The target is an Hpt domain-containing protein from Rhodoferax. The site is mostly helical, with a short loop, and sets an acidic edge beside a hydrophobic patch. All structures and binding effects here are predictions from a model, not experimental findings.

Target sequence: MASQLSQTGPVILDIDLALSQIGDVDAMNDMIVMLEEALARDVPQVTTMLQSGDFAGANRLLHALKGFVPIFCHESFCDKVVYVEGLSKVAANPDLVAAYAGLRPHLETLLAEVSAYLAANGISA

Starting nanobody: QVQLVESGGGVVQPGRSLRLSCAASGSIFTIIEEGWYRQAPGKQRELVASIFGPKNSTNYADSVKGRFTISRDNSKNTMYLQMNSLKPEDTAVYYCYAFITDSPTPDLTGLKKYWGQGTQVTVSS

The predicted pose of the binder on its target:
Amino acid sequence: MASQLSQTGPVILDIDLALSQIGDVDAMNDMIVMLEEALARDVPQVTTMLQSGDFAGANRLLHALKGFVPIFCHESFCDKVVYVEGLSKVAANPDLVAAYAGLRPHLETLLAEVSAYLAANGISA
Amino acid sequence: QVQLVESGGGVVQPGRSLRLSCAASGSIFTIIEEGWYRQAPGKQRELVASIFGPKNSTNYADSVKGRFTISRDNSKNTMYLQMNSLKPEDTAVYYCYAFITDSPTPDLTGLKKYWGQGTQVTVSS
């Protein structure tokens, strides 16, 4: 059975919200290319940093993510990012690894939605 | 921290011109997109003009096309809105905005949307 999400377009990425904030489709598309690059680079890097005990690095990347997702994403997703970033403010927080493991599949969904949007609009990085 | 400082508003007669300025100051930063919104009493805020990307691509509301020109002086980190052939319906508070990163390069590092405090433009006989 095909997922309802695959039939109705993006669930996490909110193009209407992004356009309302940025105001111009071409400017928005340039920023969405930047978003794809940031997610592809940073989502796996947070896992690597947590595994190596680099909690300051993980916090830095999560803080960046918290800053830019509200431009592109529904508030309910942004709240999840805020929660995980908050946990990362405490060095070696015992709840952080599990919380990020829970967040990461949603970040990967967002990345897939971003890539699909760019492909559908003929935009390549 | 980045600050946006507006200037150039005032009271003018119909048919006259005004030039608004929006200067960005602060730490090392890159402006990804910037522009002007306006809000008349009792109305929703509307995008007037924007400029983005290294080519300074521009966008204008239909109501101002041919009369208003947005431009940027990169040496001063200052954006301008030249408003010619002003009409009473252009009366509004004009707000500059910018999407700004904490990086010398155009990426999402620390990306935030900034607003100026607004400058009043009044067009009346």
């Amino acid at each position: 059975m095909a997922s309802q999400l695959s039939q109705t377009g993006p669930v996490i990425l909110d193009i209407d919200l992004a356009l309302s904030q940025i105001g111009d489709v071409d400017a928005m598309n340039d920023m969405i290319v930047m978003l794809e690059e940031a997610l592809a680079r940073d989502v796996p890097q947070v896992t690597t940093m947590l595994q190596s005990g680099d909690f300051a690095g993980a916090n830095r990347l999560l803080h960046a993510l918290k800053g830019f997702v509200p431009i592109f994403c529904h508030e309910s997703f942004c709240d999840k990012v805020v929660y995980v970033e908050g946990l990362s403010k405490v060095a070696a927080n015992p709840d952080l690894v599990a919380a990020y493991a829970g967040l990461r599949p949603h970040l990967e969904t967002l990345l897939a939605e971003v890539s699909a949007y760019l492909a559908a609009n003929g935009i390549s990085a | 921290q980045v600050q946006l400082v507006e200037s150039g508003g005032g009271v003018v007669q119909p048919g006259r011109s005004l030039r608004l300025s929006c200067a960005a100051s602060g730490s090392i930063f890159t402006i990804i997109e910037e522009g002007w919104y306006r809000q008349a009493p009792g109305k929703q805020r509307e995008l007037v003009a924007s400029i983005f990307g290294p080519k300074n691509s521009t966008n204008y509301a239909d109501s101002v096309k041919g009369r208003f020109t947005i431009s940027r002086d990169n040496s001063k980190n200052t954006m301008y809105l030249q408003m010619n052939s002003l009409k009473p319906e252009d009366t509004a508070v004009y707000y500059c905005y910018a999407f700004i990163t904490d990086s010398p390069t155009p990426d999402l590092t620390g990306l935030k949307k900034y607003w100026g405090q607004g400058t009043q433009v009044t067009v009346s006989s």

Each chain is numbered sequentially, so nanobody positions follow no antibody numbering scheme. On the target, S20, Q21 and I22 lead into the loop of G23 and D24, followed by D26, A27 and D30. The hydrophobic patch comprises M31, M34, L35, F68, I71 and F72, with A64 and G67 nearby.

The starting binder meets this patch with I32 in CDR1 and F99, L108 and L111 in CDR3, while CDR2 faces the acidic edge. Each variant is built on the best design so far, the incumbent, and compared with it. Substitutions are always in the binder.

## Variant 1

The substitutions are F to K at position 52, D to T at 107, L to F at 108 and L to F at 111. The variant is predicted to bind far more weakly. In the incumbent, F52 lies against the target's D24, D26 and A27, L108 against M34, L35 and F68, and L111 against I71. Larger rings may crowd the patch, but no reliable pose emerges to confirm it.

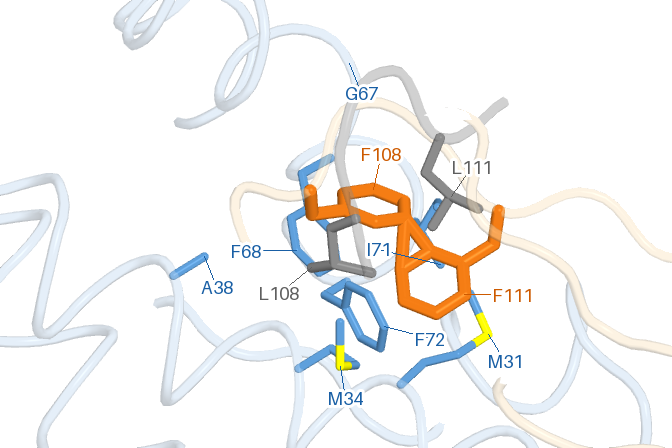
L to F at positions 108 and 111 near the target's M34, F68 and I71, with old side chains gray, new ones orange and target residues blue. Throughout, dashed lines are the polar contacts of just the one model drawn; a bond that most other predictions lack is treated as absent in the text.

## Variant 2

This variant changes E to M at position 33, F to K at 99 and K to H at 113. It is far inferior by the score, and its placement is uncertain. The incumbent's F99 spans the target's Q21, I22, M31 and I71, a largely nonpolar setting where lysine's charge is probably costly. Histidine may also miss K113's hydrogen bond to the target's Q21 backbone.

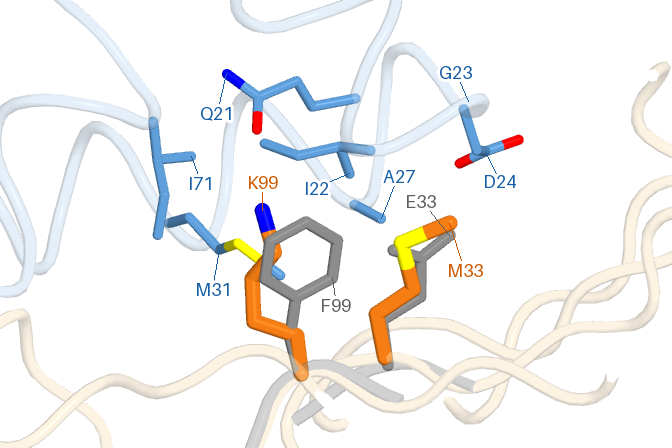
F to K at position 99 and E to M at 33, laid onto the earlier pose near the target's I22, M31 and I71.

## Variant 3

Changing I to L at position 32, S to R at 50 and P to F at 106 gives weaker predicted binding. The binder's I32 rests on the target's M31 and M34, while S50 only grazes D24 and P106 grazes M34. Arginine might seem a natural partner for that aspartate, but the model finds no dependable pose, leaving the loss unexplained.

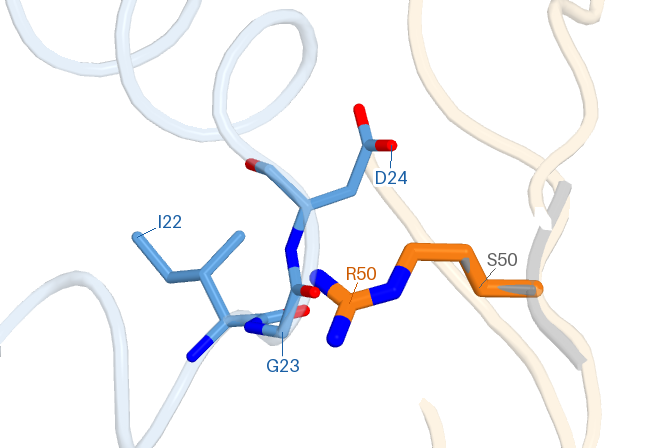
S to R at position 50, laid onto the earlier pose beside the target's I22, G23 and D24.

## Variant 4

Here I becomes L at position 32, F becomes V at 52 and L becomes T at 111. By the score, the result is far inferior. No new contacts can be trusted, though smaller side chains would plausibly cover less of the target's A27, from position 52, and I71, from 111.

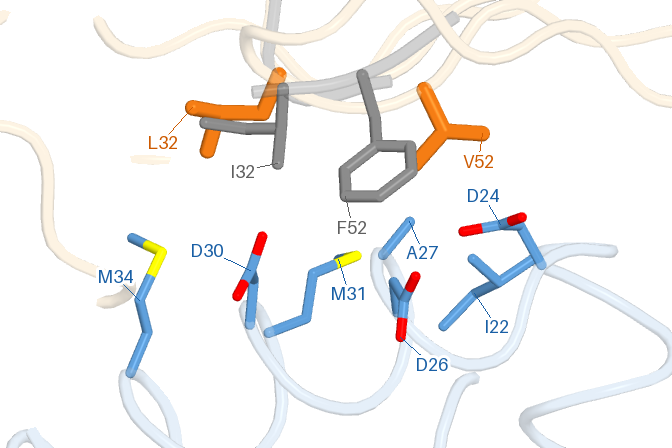
F to V at position 52 and I to L at 32, near the target's A27, M31 and M34.

## Variant 5

The changes are I to L at position 32, F to R at 52, N to H at 59 and L to Y at 111. Predicted binding is much weaker, with no settled pose. Like lysine before it, arginine at 52 offers a positive charge near the target's D24 and D26, but gives up a flat packing surface. Any of the other changes could also contribute.

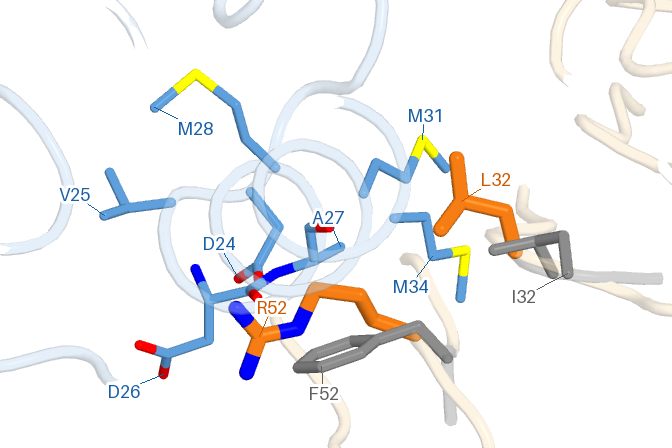
F to R at position 52 and I to L at 32, laid onto the earlier pose near the target's D24, D26 and M31.

## Variant 6

This one takes F to L at position 52, Y to K at 97, F to Y at 99 and L to W at 111. It proves far inferior by the score and cannot be placed reliably. The binder's Y97 only brushes the target's I22, but F99 and L111 both lean on I71. An added hydroxyl and a bulky indole may be hard to fit there.

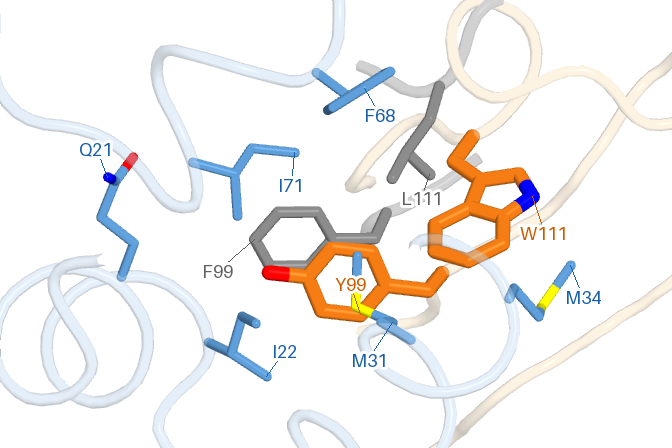
F to Y at position 99 and L to W at 111, near the target's M31, F68 and I71.

## Variant 7

With E to N at position 33, L to N at 111 and K to H at 113, the nanobody is predicted to bind far more weakly. Its pose is unresolved. The shorter asparagine may fall short of the target's I22 and A27, which the binder's E33 touches, and at 111 it offers a polar amide to the nonpolar I71.

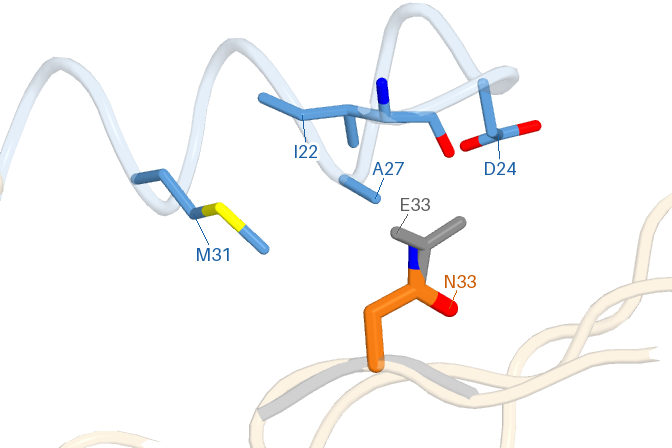
E to N at position 33, laid onto the earlier pose near the target's I22 and A27.

## Variant 8

CDR3 receives F to M at position 99, D to H at 107 and L to I at 108. The score marks this variant as far inferior. Methionine and isoleucine keep the face toward the target's M31, M34 and L35 hydrophobic, so shape may matter as well as polarity. Without a trustworthy pose, that remains an inference.

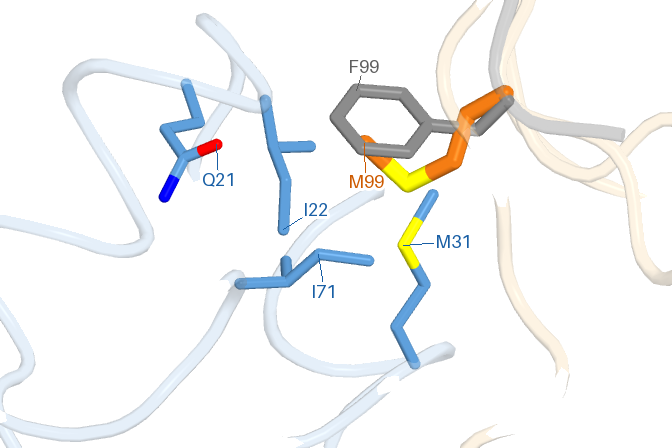
F to M at position 99, laid onto the earlier pose among the target's Q21, I22, M31 and I71.

## Variant 9

The substitutions are E to Q at position 33, T to L at 58 and D to S at 102. The variant is predicted to bind more tightly and becomes the incumbent, carrying all three forward.

The binder's E33 only packed against the target's I22 and A27, whereas Q33 hydrogen-bonds to the I22 backbone and still touches A27. Glutamine has the same reach, adds a hydrogen-bond donor and removes a negative charge near the acidic edge, which plausibly helps. Positions 58 and 102 make no steady contact before or after, though indirect effects are possible.

Elsewhere, the binder's K55 gains a salt bridge to the target's D30, and framework L47 reaches D24. Its F52 leaves the target's D26 and now lies on A27, D30 and M31.

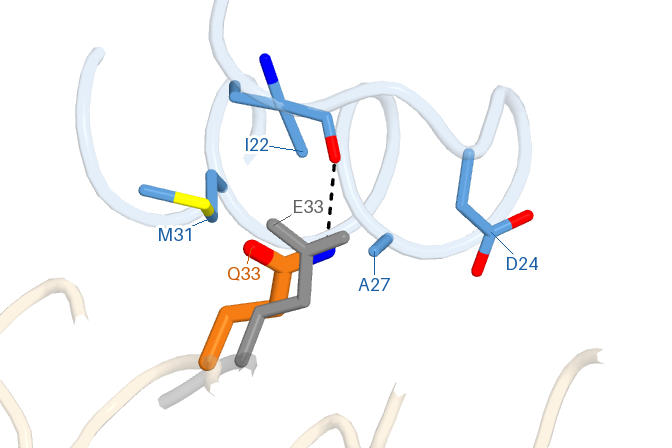
E to Q at position 33, beside the target's I22, D24, A27 and M31.

## Variant 10

Next come S to K at position 50, L to R at 108, G to D at 110 and L to D at 111. Much weaker binding is predicted, and the pose is uncertain. Charges replace the leucines that cover the target's M34, L35, F68 and I71. Burying them would mean shedding water with little in return, a likely source of the loss.

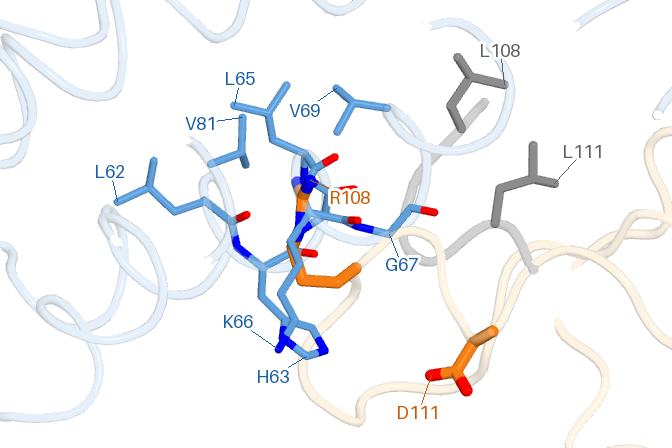
L to R at position 108 and L to D at 111, laid onto the earlier pose near the target's A64, K66 and G67.

## Variant 11

This variant changes F to L at position 52, D to Y at 107, L to D at 111 and K to R at 113. It is inferior by the score, by a wide margin, and lacks a convincing pose. Aspartate again replaces the leucine against the target's I71, while the binder gives up its ring over A27, D30 and M31. Either could be costly.

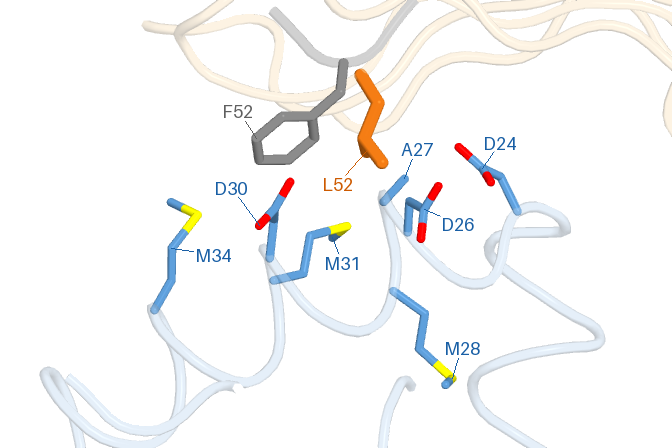
F to L at position 52, laid onto the earlier pose near the target's A27, D30 and M31.

## Variant 12

Substituting Q to L at position 33, F to L at 52 and L to I at 108 yields a design predicted to bind more weakly. The binder's L33 packs against the target's I22, A27 and M31 but cannot make the backbone hydrogen bond. Its L52 keeps the target's A27 and D30 while losing M31.

Meanwhile, the binder's I108 adds the target's M31 and F72 to its neighbours, and T109 gains a hydrogen bond to the target's R41. These gains apparently fail to offset the losses: touching more residues need not mean fitting better.

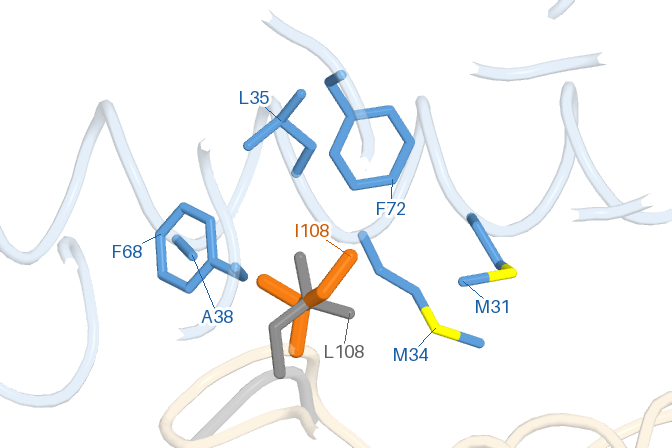
L to I at position 108, among the target's M31, M34, L35, F68 and F72.

## Variant 13

Here I changes to F at position 32, F to M at 52, D to K at 107 and K to Y at 113. The variant is far inferior by the score, and the model cannot place it with confidence. A ring at 32 may crowd the target's M31 and M34, and tyrosine at 113 may not reproduce lysine's bond to the Q21 backbone.

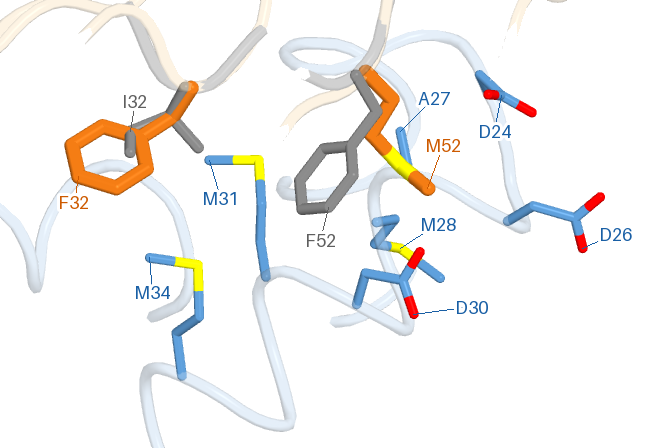
F to M at position 52 and I to F at 32, laid onto the earlier pose near the target's A27, M31 and M34.

## Variant 14

The changes are S to R at position 57, N to H at 59, T to S at 105 and T to R at 109. Predicted binding is tighter, and all four pass into the new incumbent.

The binder's S57 had no steady contact, but R57 packs on the target's D26, hydrogen-bonds to its backbone and forms a salt bridge with D30. A long, positive side chain suits this acidic edge. The binder's H59 adds a hydrogen bond to the target's D24, which asparagine merely touched. Position 105 stays clear of the target and 109 still only skims A64, so the CDR2 pair is the likeliest source of the gain.

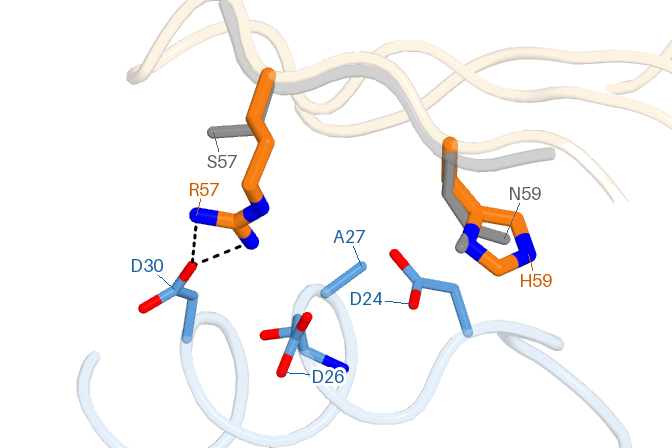
S to R at position 57 and N to H at 59, near the target's D24, D26 and D30.

## Variant 15

This variant returns H to N at position 59 and changes R to D at 109 and K to R at 113. It is inferior by the score. The binder's N59 loses the hydrogen bond to the target's D24, while R113 keeps the bond to the Q21 backbone and adds packing there. Position 109 still just brushes the target's A64. The lost bond may matter, as may adding negative charge against an acidic target.

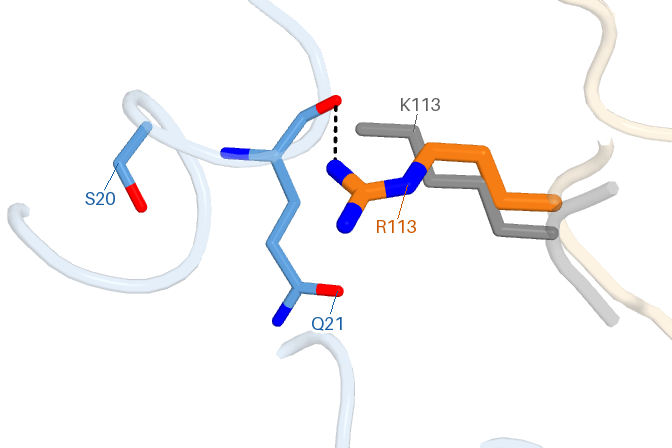
K to R at position 113, beside the target's S20 and Q21.

## Variant 16

The substitutions are S to D at position 50, G to L at 53 and L to I at 111. The result is superior by the score, and the incumbent takes on all three.

Where the binder's L111 touched only the target's I71, I111 also reaches F68, suggesting that its branching fits the patch better. Position 53 makes no steady contact either way. The binder's D50 packs against the target's D24, bringing like charges together, which should ordinarily repel. The contacts do not show whether it helps or is merely tolerated.

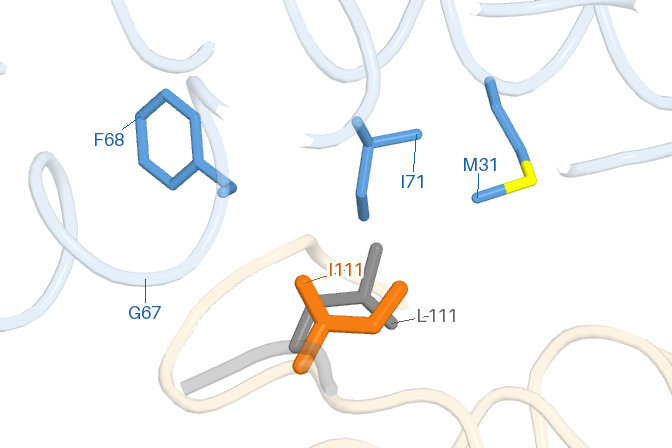
L to I at position 111, near the target's M31, G67, F68 and I71.

## Variant 17

With Q to M at position 33, H to N at 59 and F to Q at 99, the design is predicted to bind more weakly. The binder's M33 touches the target's I22 and A27 but forfeits the backbone hydrogen bond, as leucine did. Its Q99 keeps only the target's M31, losing Q21, I22 and I71. Position 59 simply packs on the target's D24 both before and after, so the other two changes are likelier causes.

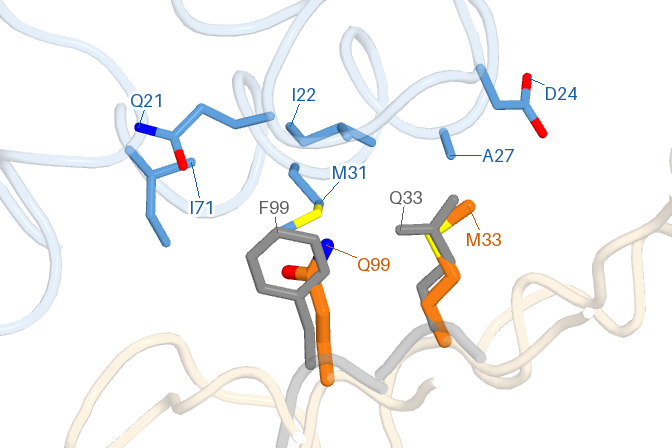
F to Q at position 99 and Q to M at 33, near the target's Q21, I22, M31 and I71.

## Variant 18

This one changes I to L at position 32, D to Y at 50 and F to Y at 52. Far weaker binding is predicted. The binder's L32 retains the target's M31 and M34, and Y50 replaces the like-charge pairing with a hydrogen bond to D24. Its Y52 keeps the target's D30 but trades A27 for M31. These contacts do not explain so large a loss, although every variant altering 32 or 52 has fared worse.

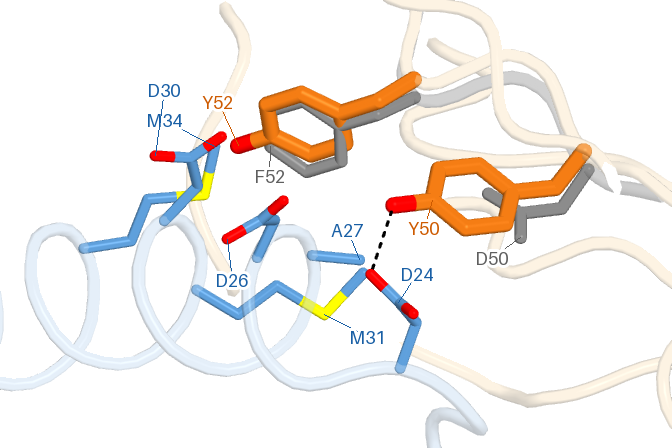
F to Y at position 52 and D to Y at 50, near the target's D24, A27, D30 and M31.

## What the target wants

The best design is variant 16, which includes the substitutions of variants 9 and 14. It is predicted to bind far more tightly than the starting nanobody, with a confidently modelled interface.

Final sequence: QVQLVESGGGVVQPGRSLRLSCAASGSIFTIIQEGWYRQAPGKQRELVADIFLPKNRLHYADSVKGRFTISRDNSKNTMYLQMNSLKPEDTAVYYCYAFITSSPSPDLRGIKKYWGQGTQVTVSS

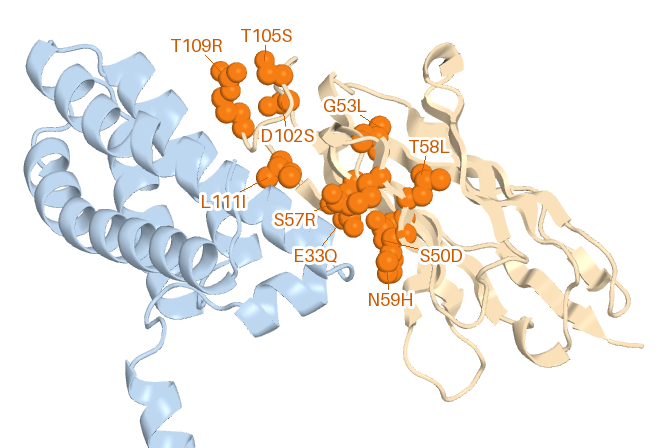
The whole final complex, with the target pale blue, the binder pale orange and side chains that differ from the start as orange spheres.

No substitution is tested alone, so these preferences are inferred from groups. On the hydrophobic patch, the predictions favor closely fitting nonpolar side chains: the binder's I32 on the target's M31 and M34, F99 across Q21, I22, M31 and I71, L108 on M34, L35 and F68, and I111 on F68 and I71. They also favor keeping the binder's F52 over the target's A27 and D30.

Around the patch, they favor hydrogen-bond donors and well-placed positive charge. The binder's Q33 and K113 bond to the target's I22 and Q21 backbones, K55 and R57 pair with D30, and H59 sits against D24. The value of the binder's D50 remains uncertain.

The predictions disfavor polar or charged replacements at binder positions 99, 108 and 111, larger rings at 32, 108 and 111, and purely nonpolar side chains at 33. Variants with positive charge at 50 or 52 also fare poorly, so a nearby acidic residue is not reason enough to add lysine or arginine.